# Minibinder mutants against a DUF6881 domain protein

The starting design is a 91-residue minibinder that lays its second helix across the strands and loops of its target, a DUF6881 domain-containing protein from Micrococcales. All structures and outcomes here are computed predictions, and none is an experimental measurement.

Target sequence: MISYLKVVWHHEFDDEPVFLFSEIEDGWEIRKVEKFRDGRSQYAGPEGSTGDTMLSETPMPSPAEIAEDPQFTLETIDTEDFDLEWRGAGGG

Starting design: MDIGRALAEIYLEELSRGRIRRAIAYQASEDIYYLKLFFDDDSVRVYRFDARTGEASVVEGDVEEGSPAAIHFIGQMLLRLMRRAVEELLR

Just before the helix, binder S67 hydrogen bonds to target D69. Binder P68, A69, F73, I74 and M77 follow along a largely nonpolar surface that includes target V7, W9, F13, L20, M60, I66 and F72. Binder H72 and Q76 make hydrogen bonds alongside, and farther on, binder R80 and R84 meet the acidic target residues E16, E34 and D52.

Mutations are always in the binder. Each mutant is made from, and compared with, the working design, meaning the best one so far.

## P68L

P68L reduces predicted binding. Binder P68 rests against target E65 at the start of the helix, while the leucine mutant has no reliable docked position. Proline suits a helix's first turn, so replacing it may cost local shape as well as packing.

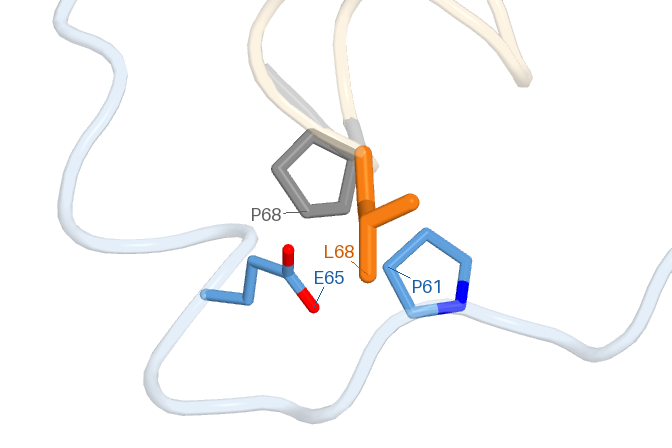
P68L beside target P61 and E65, with the old side chain in gray, the new one in orange and target residues in blue. These views use one predicted model apiece and draw its polar contacts as dashes; a bond that most other predictions lack is treated as absent in the text.

## A69W

A69W is predicted to be harmful. The binder's alanine sits against target I66 and F72, and with tryptophan there the placement of the binder becomes uncertain. The large, rigid indole is probably more than this space accepts.

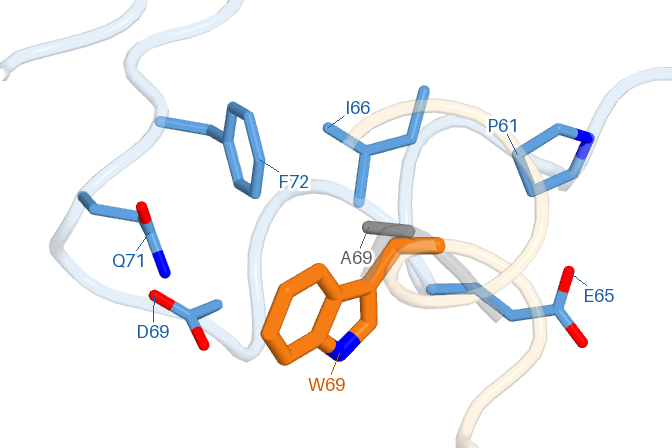
A69W among target P61, E65, I66, D69, Q71 and F72.

## P68H+R80Y

Predicted affinity falls with P68H+R80Y. The mutant gives up both the proline against target E65 and the arginine that forms salt bridges with target E16, E34 and D52, and it has no dependable binding mode. Tyrosine cannot balance those negative charges, though either mutation could be responsible.

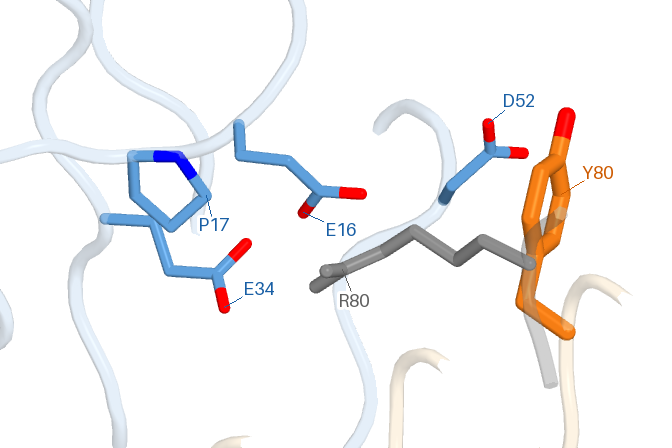
R80Y near target E16, P17, E34 and D52.

## A70H

With A70H, predicted binding is essentially unchanged. The alanine only grazes target D69 and F72, and the histidine makes no lasting contact, suggesting a peripheral position. Binder R80 gains a hydrogen bond to the backbone of target D52, while binder S67 loses its bond to target D69. The mutation is not kept.

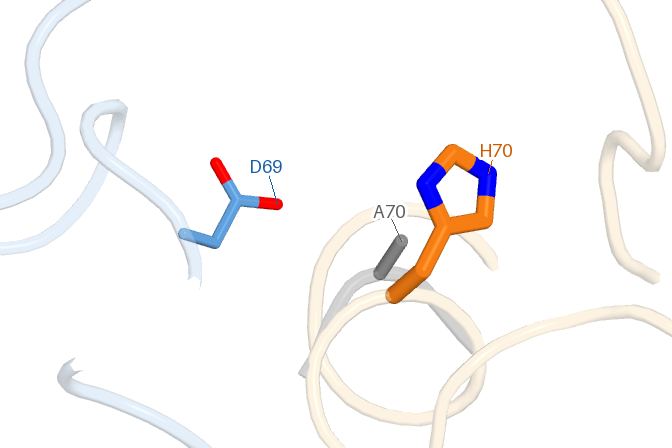
A70H near target D69.

## H72K

H72K lowers predicted affinity. Binder H72 hydrogen bonds to target S56, T58 and the backbone of P59, and lies against target M60 and P61. The lysine mutant cannot be placed with confidence. A flexible, charged chain is likely a poor substitute for a flat ring that combines packing with hydrogen bonding.

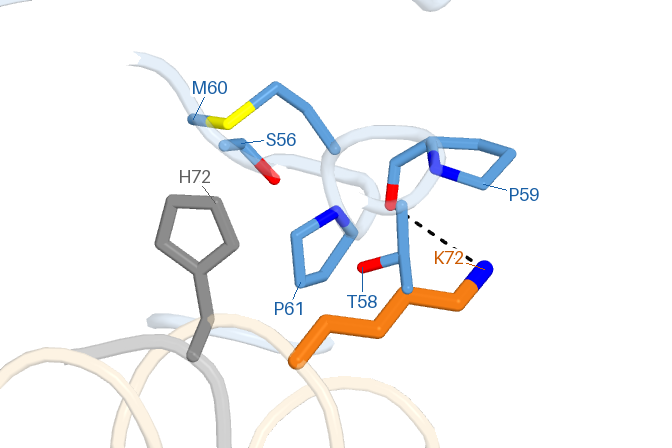
H72K beside target S56, T58, P59, M60 and P61.

## R80I+R84Q

R80I+R84Q is predicted to be harmful. Binder R80 pairs with target E16, E34 and D52, and binder R84 also with D52. Neither replacement is charged, and no clear docking emerges. The acidic patch appears to need a positive partner, although the arginines' separate shares are unknown.

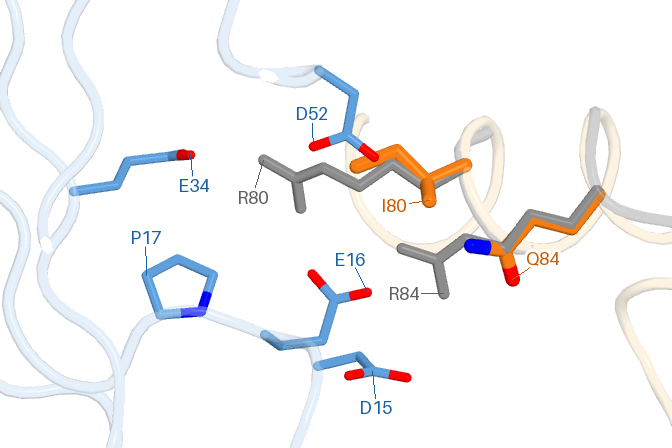
R80I+R84Q, laid onto the earlier design's pose, near target D15, E16, P17, E34 and D52.

## A69L+M77T

Predicted binding is reduced by A69L+M77T. Originally binder A69 touches target I66 and F72, and binder M77 reaches across target W9, F13 and E16. The mutant's position is unresolved. Threonine is short and a weak helix former, which makes it a plausible cause, but it is not tested alone.

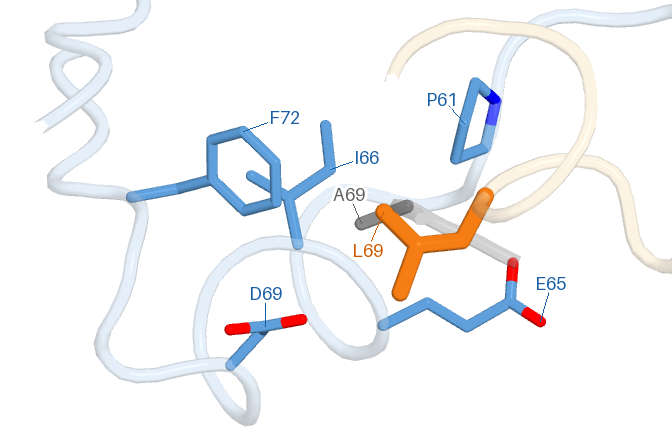
A69L among target P61, E65, I66, D69 and F72.

## S67K+Q76N

Predicted affinity falls sharply with S67K+Q76N. The mutations replace the serine bonded to target D69 and the glutamine bonded to target K32, leaving no trustworthy arrangement of the complex. Asparagine may be too short to reach the target's lysine, and lysine may start the binder's helix less well than serine.

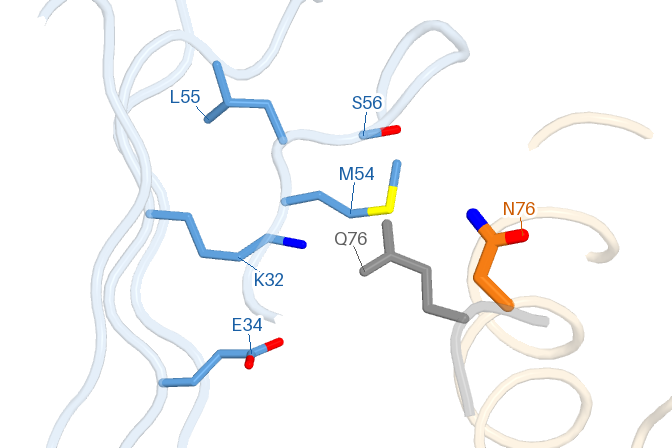
Q76N near target K32, E34, M54, L55 and S56.

## S67N+M77R

S67N+M77R is predicted to be harmless, with no clear gain. Binder N67 hydrogen bonds to target E68 where serine bonded to D69. Binder R77 preserves the methionine's packing on target W9, F13 and E16 and adds a salt bridge to E16. The contacts do not explain why this brings no net benefit, and the pair is not adopted.

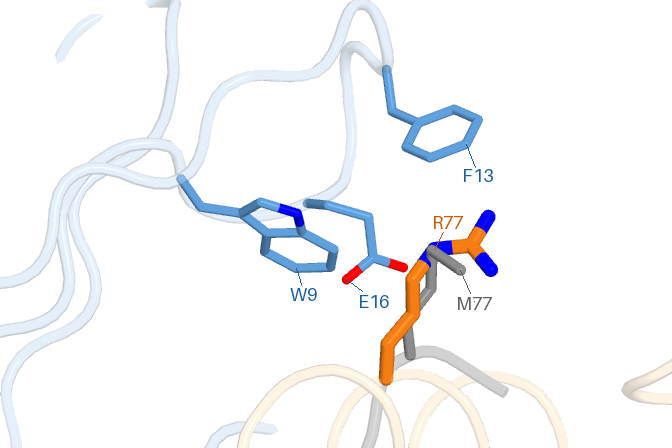
M77R beside target W9, F13 and E16.

## A69L+I74L

A69L+I74L leaves predicted binding about the same. Binder L69 extends the alanine's packing to target P61 and D69, and binder L74 meets target W9 as isoleucine does. Added packing elsewhere comes with the loss of hydrogen bonds from binder S67 to target D69 and from binder H72 to target T58.

Leucine can thus fit at binder position 69, which points toward M77T as the trouble in A69L+M77T, unless I74L compensates here. The starting design remains the working design.

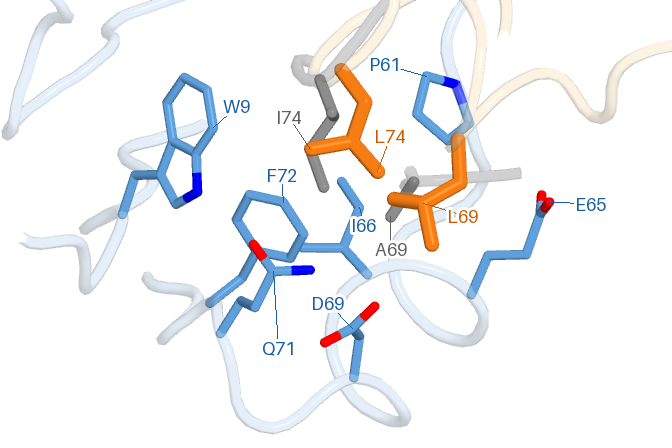
A69L+I74L with target W9, P61, E65, I66, D69, Q71 and F72.

## H72Y+I74Y

Predicted binding is improved by H72Y+I74Y. Binder Y72 keeps the histidine's packing on target M60 and P61, but trades its hydrogen bonds for new ones to target E29 and K32. Where isoleucine touches only target W9, binder Y74 also covers target F13 and Q71 and hydrogen bonds to Q71. Tyrosine seems to suit both sites because its ring covers nonpolar surface while its hydroxyl reaches polar groups.

Binder R22 and I24, on the first strand, also settle against target E57 and T58, while some contacts go, including binder M77 on target W9. This mutant becomes the working design.

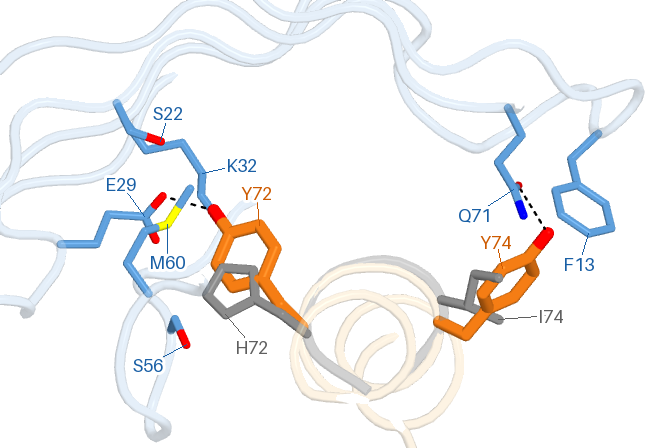
H72Y+I74Y with target F13, S22, E29, K32, S56, M60 and Q71.

## Y72H

Y72H, a reversion, reduces predicted binding. The histidine still lies on target M60 and P61, but the hydrogen bonds to target E29 and K32 disappear, as does binder R80's salt bridge to target D52. Since binder Y74 stays in place, this isolates a benefit from Y72, probably owing to its longer reach.

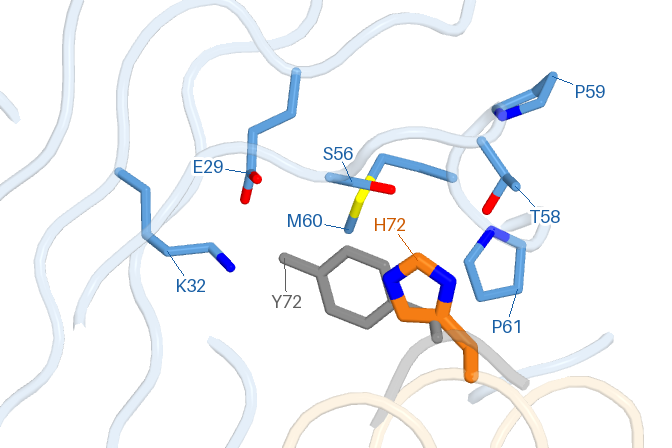
Y72H among target E29, K32, S56, T58, P59, M60 and P61.

## Y72F+R80Y

Y72F+R80Y is predicted to be very harmful. Phenylalanine lacks the hydroxyl that bonds to target E29 and K32, and tyrosine lacks the charge that pairs with target E16, E34 and D52. No convincing bound arrangement remains. Both losses are plausible causes, and this mutant cannot apportion them.

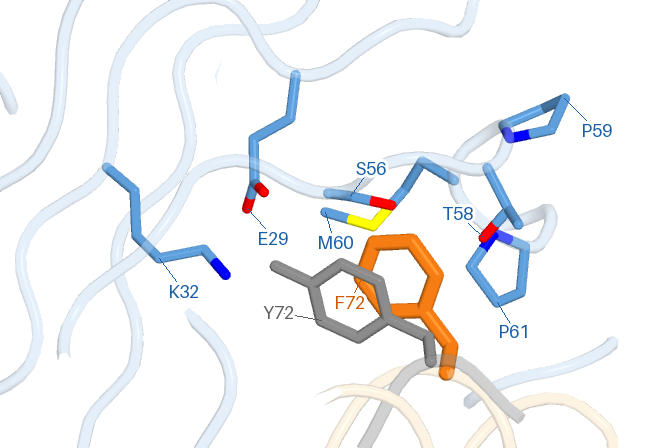
Y72F among target E29, K32, S56, T58, P59, M60 and P61.

## M77R

Predicted affinity rises with M77R. The arginine retains the methionine's packing on target F13 and E16 and adds salt bridges to target D15 and E16. Its long hydrocarbon stem and charged tip appear well matched to an aromatic residue beside acids.

The same mutation brought no gain alongside S67N in the starting design, where it did not pair with target D15, so its value seems to depend on context. M77R joins the working design.

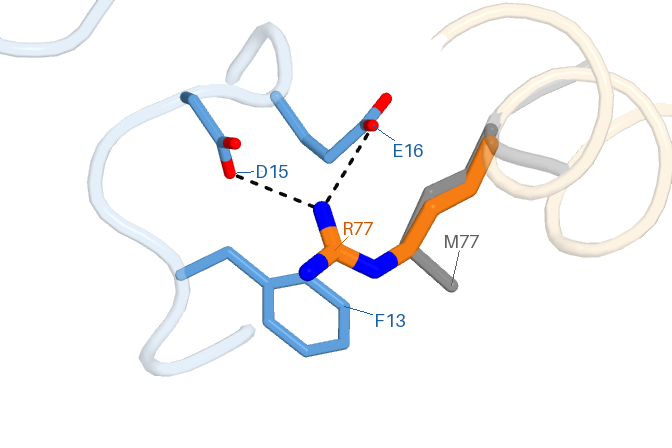
M77R beside target F13, D15 and E16.

## A23Q+S67N

A23Q+S67N improves predicted binding. Binder residue 23 makes the same backbone hydrogen bond to target E57 before and after, and neither serine nor asparagine at binder position 67 holds a steady contact. The contacts therefore do not account for the gain, and neither mutation can be credited alone. Both are carried forward.

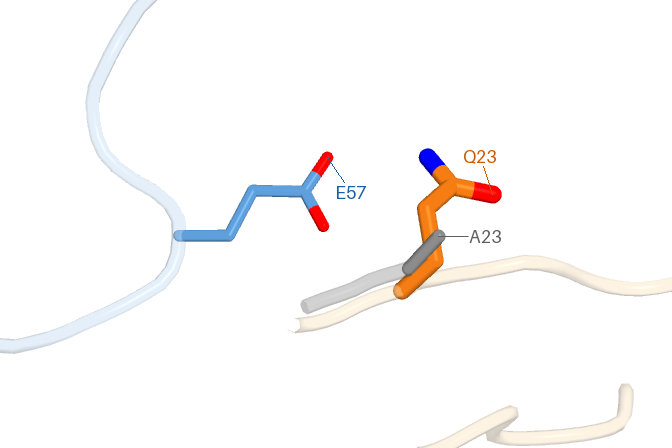
A23Q beside target E57.

## R21D+Y74W

With R21D+Y74W, predicted affinity falls. Binder residue 21 has no persistent contact in either form, and binder W74 reproduces the tyrosine's packing on target W9, F13 and Q71, along with the hydrogen bond to Q71. The contacts offer no explanation. Added negative charge facing an acidic target, or a poorer fit of the larger ring, could be at work.

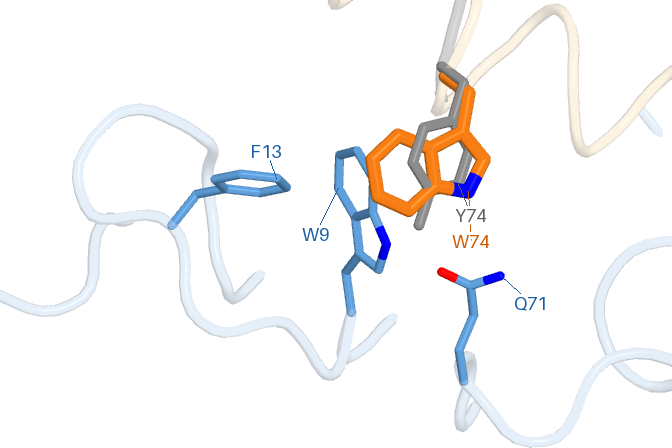
Y74W beside target W9, F13 and Q71.

## A69V+F73V

Predicted binding is greatly reduced by A69V+F73V. Binder F73 sits among target V7, W9, L20, I66 and F72, whereas valine reaches only W9 and F72. Binder V69 touches more than alanine does, adding target P61, E65 and F72, but binder Y72 loses its hydrogen bonds to target S22 and E29. Extra bulk nearby apparently cannot make up for an underfilled hydrophobic pocket.

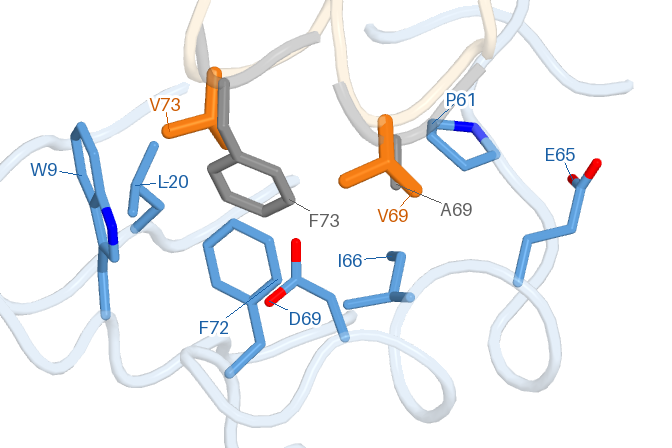
A69V+F73V with target W9, L20, P61, E65, I66, D69 and F72.

## A69M+F73L

A69M+F73L also brings a large fall in predicted affinity. Binder L73 retains target W9, L20 and F72 but loses V7 and I66, while binder M69 spreads onto target P61, E65 and F72. Binder Y72 again loses its bond to target S22. The pocket likely needs the full phenyl ring, though both mutants that shrink it also enlarge binder residue 69.

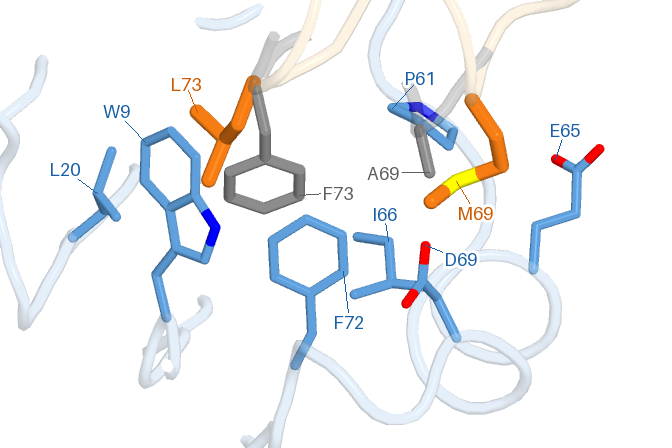
A69M+F73L with target W9, L20, P61, E65, I66, D69 and F72.

## The final design

The best design overall is the starting design with A23Q+S67N+H72Y+I74Y+M77R. Its predicted binding is greatly improved over the start, and its interface is modelled with confidence.

Final design: MDIGRALAEIYLEELSRGRIRRQIAYQASEDIYYLKLFFDDDSVRVYRFDARTGEASVVEGDVEEGNPAAIYFYGQRLLRLMRRAVEELLR

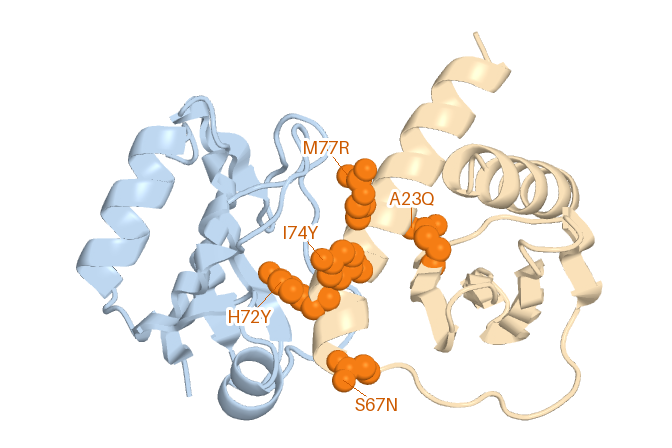
The whole final complex, with the target in pale blue, the binder in pale orange and side chains that differ from the start as orange spheres.

## What this target wants

The predictions favor a helix with an aromatic center. Binder F73 fills the hydrophobic pocket formed by target V7, W9, L20, I66 and F72. Binder Y72 packs on target M60 and P61 while hydrogen bonding to target S22, E29 and K32, and it outperforms histidine. Binder Y74 covers target W9, F13 and Q71, although its own contribution is never isolated.

Farther along, the predictions favor long, positive side chains, with binder R77, R80 and R84 facing target D15, E16, E34 and D52. Binder Q76 bonds to target K32, and binder residues 22 to 24 add backbone hydrogen bonding and packing at target E57 and T58. At the start of the helix, binder P68 and A69 are the safest choices, with leucine tolerated at 69 in one combination.

Among single mutations, the predictions argue against leucine at binder position 68, tryptophan at 69 and lysine at 72. Paired mutations also warn against shrinking binder F73, shortening Q76, placing threonine at 77 or removing the charge at 80.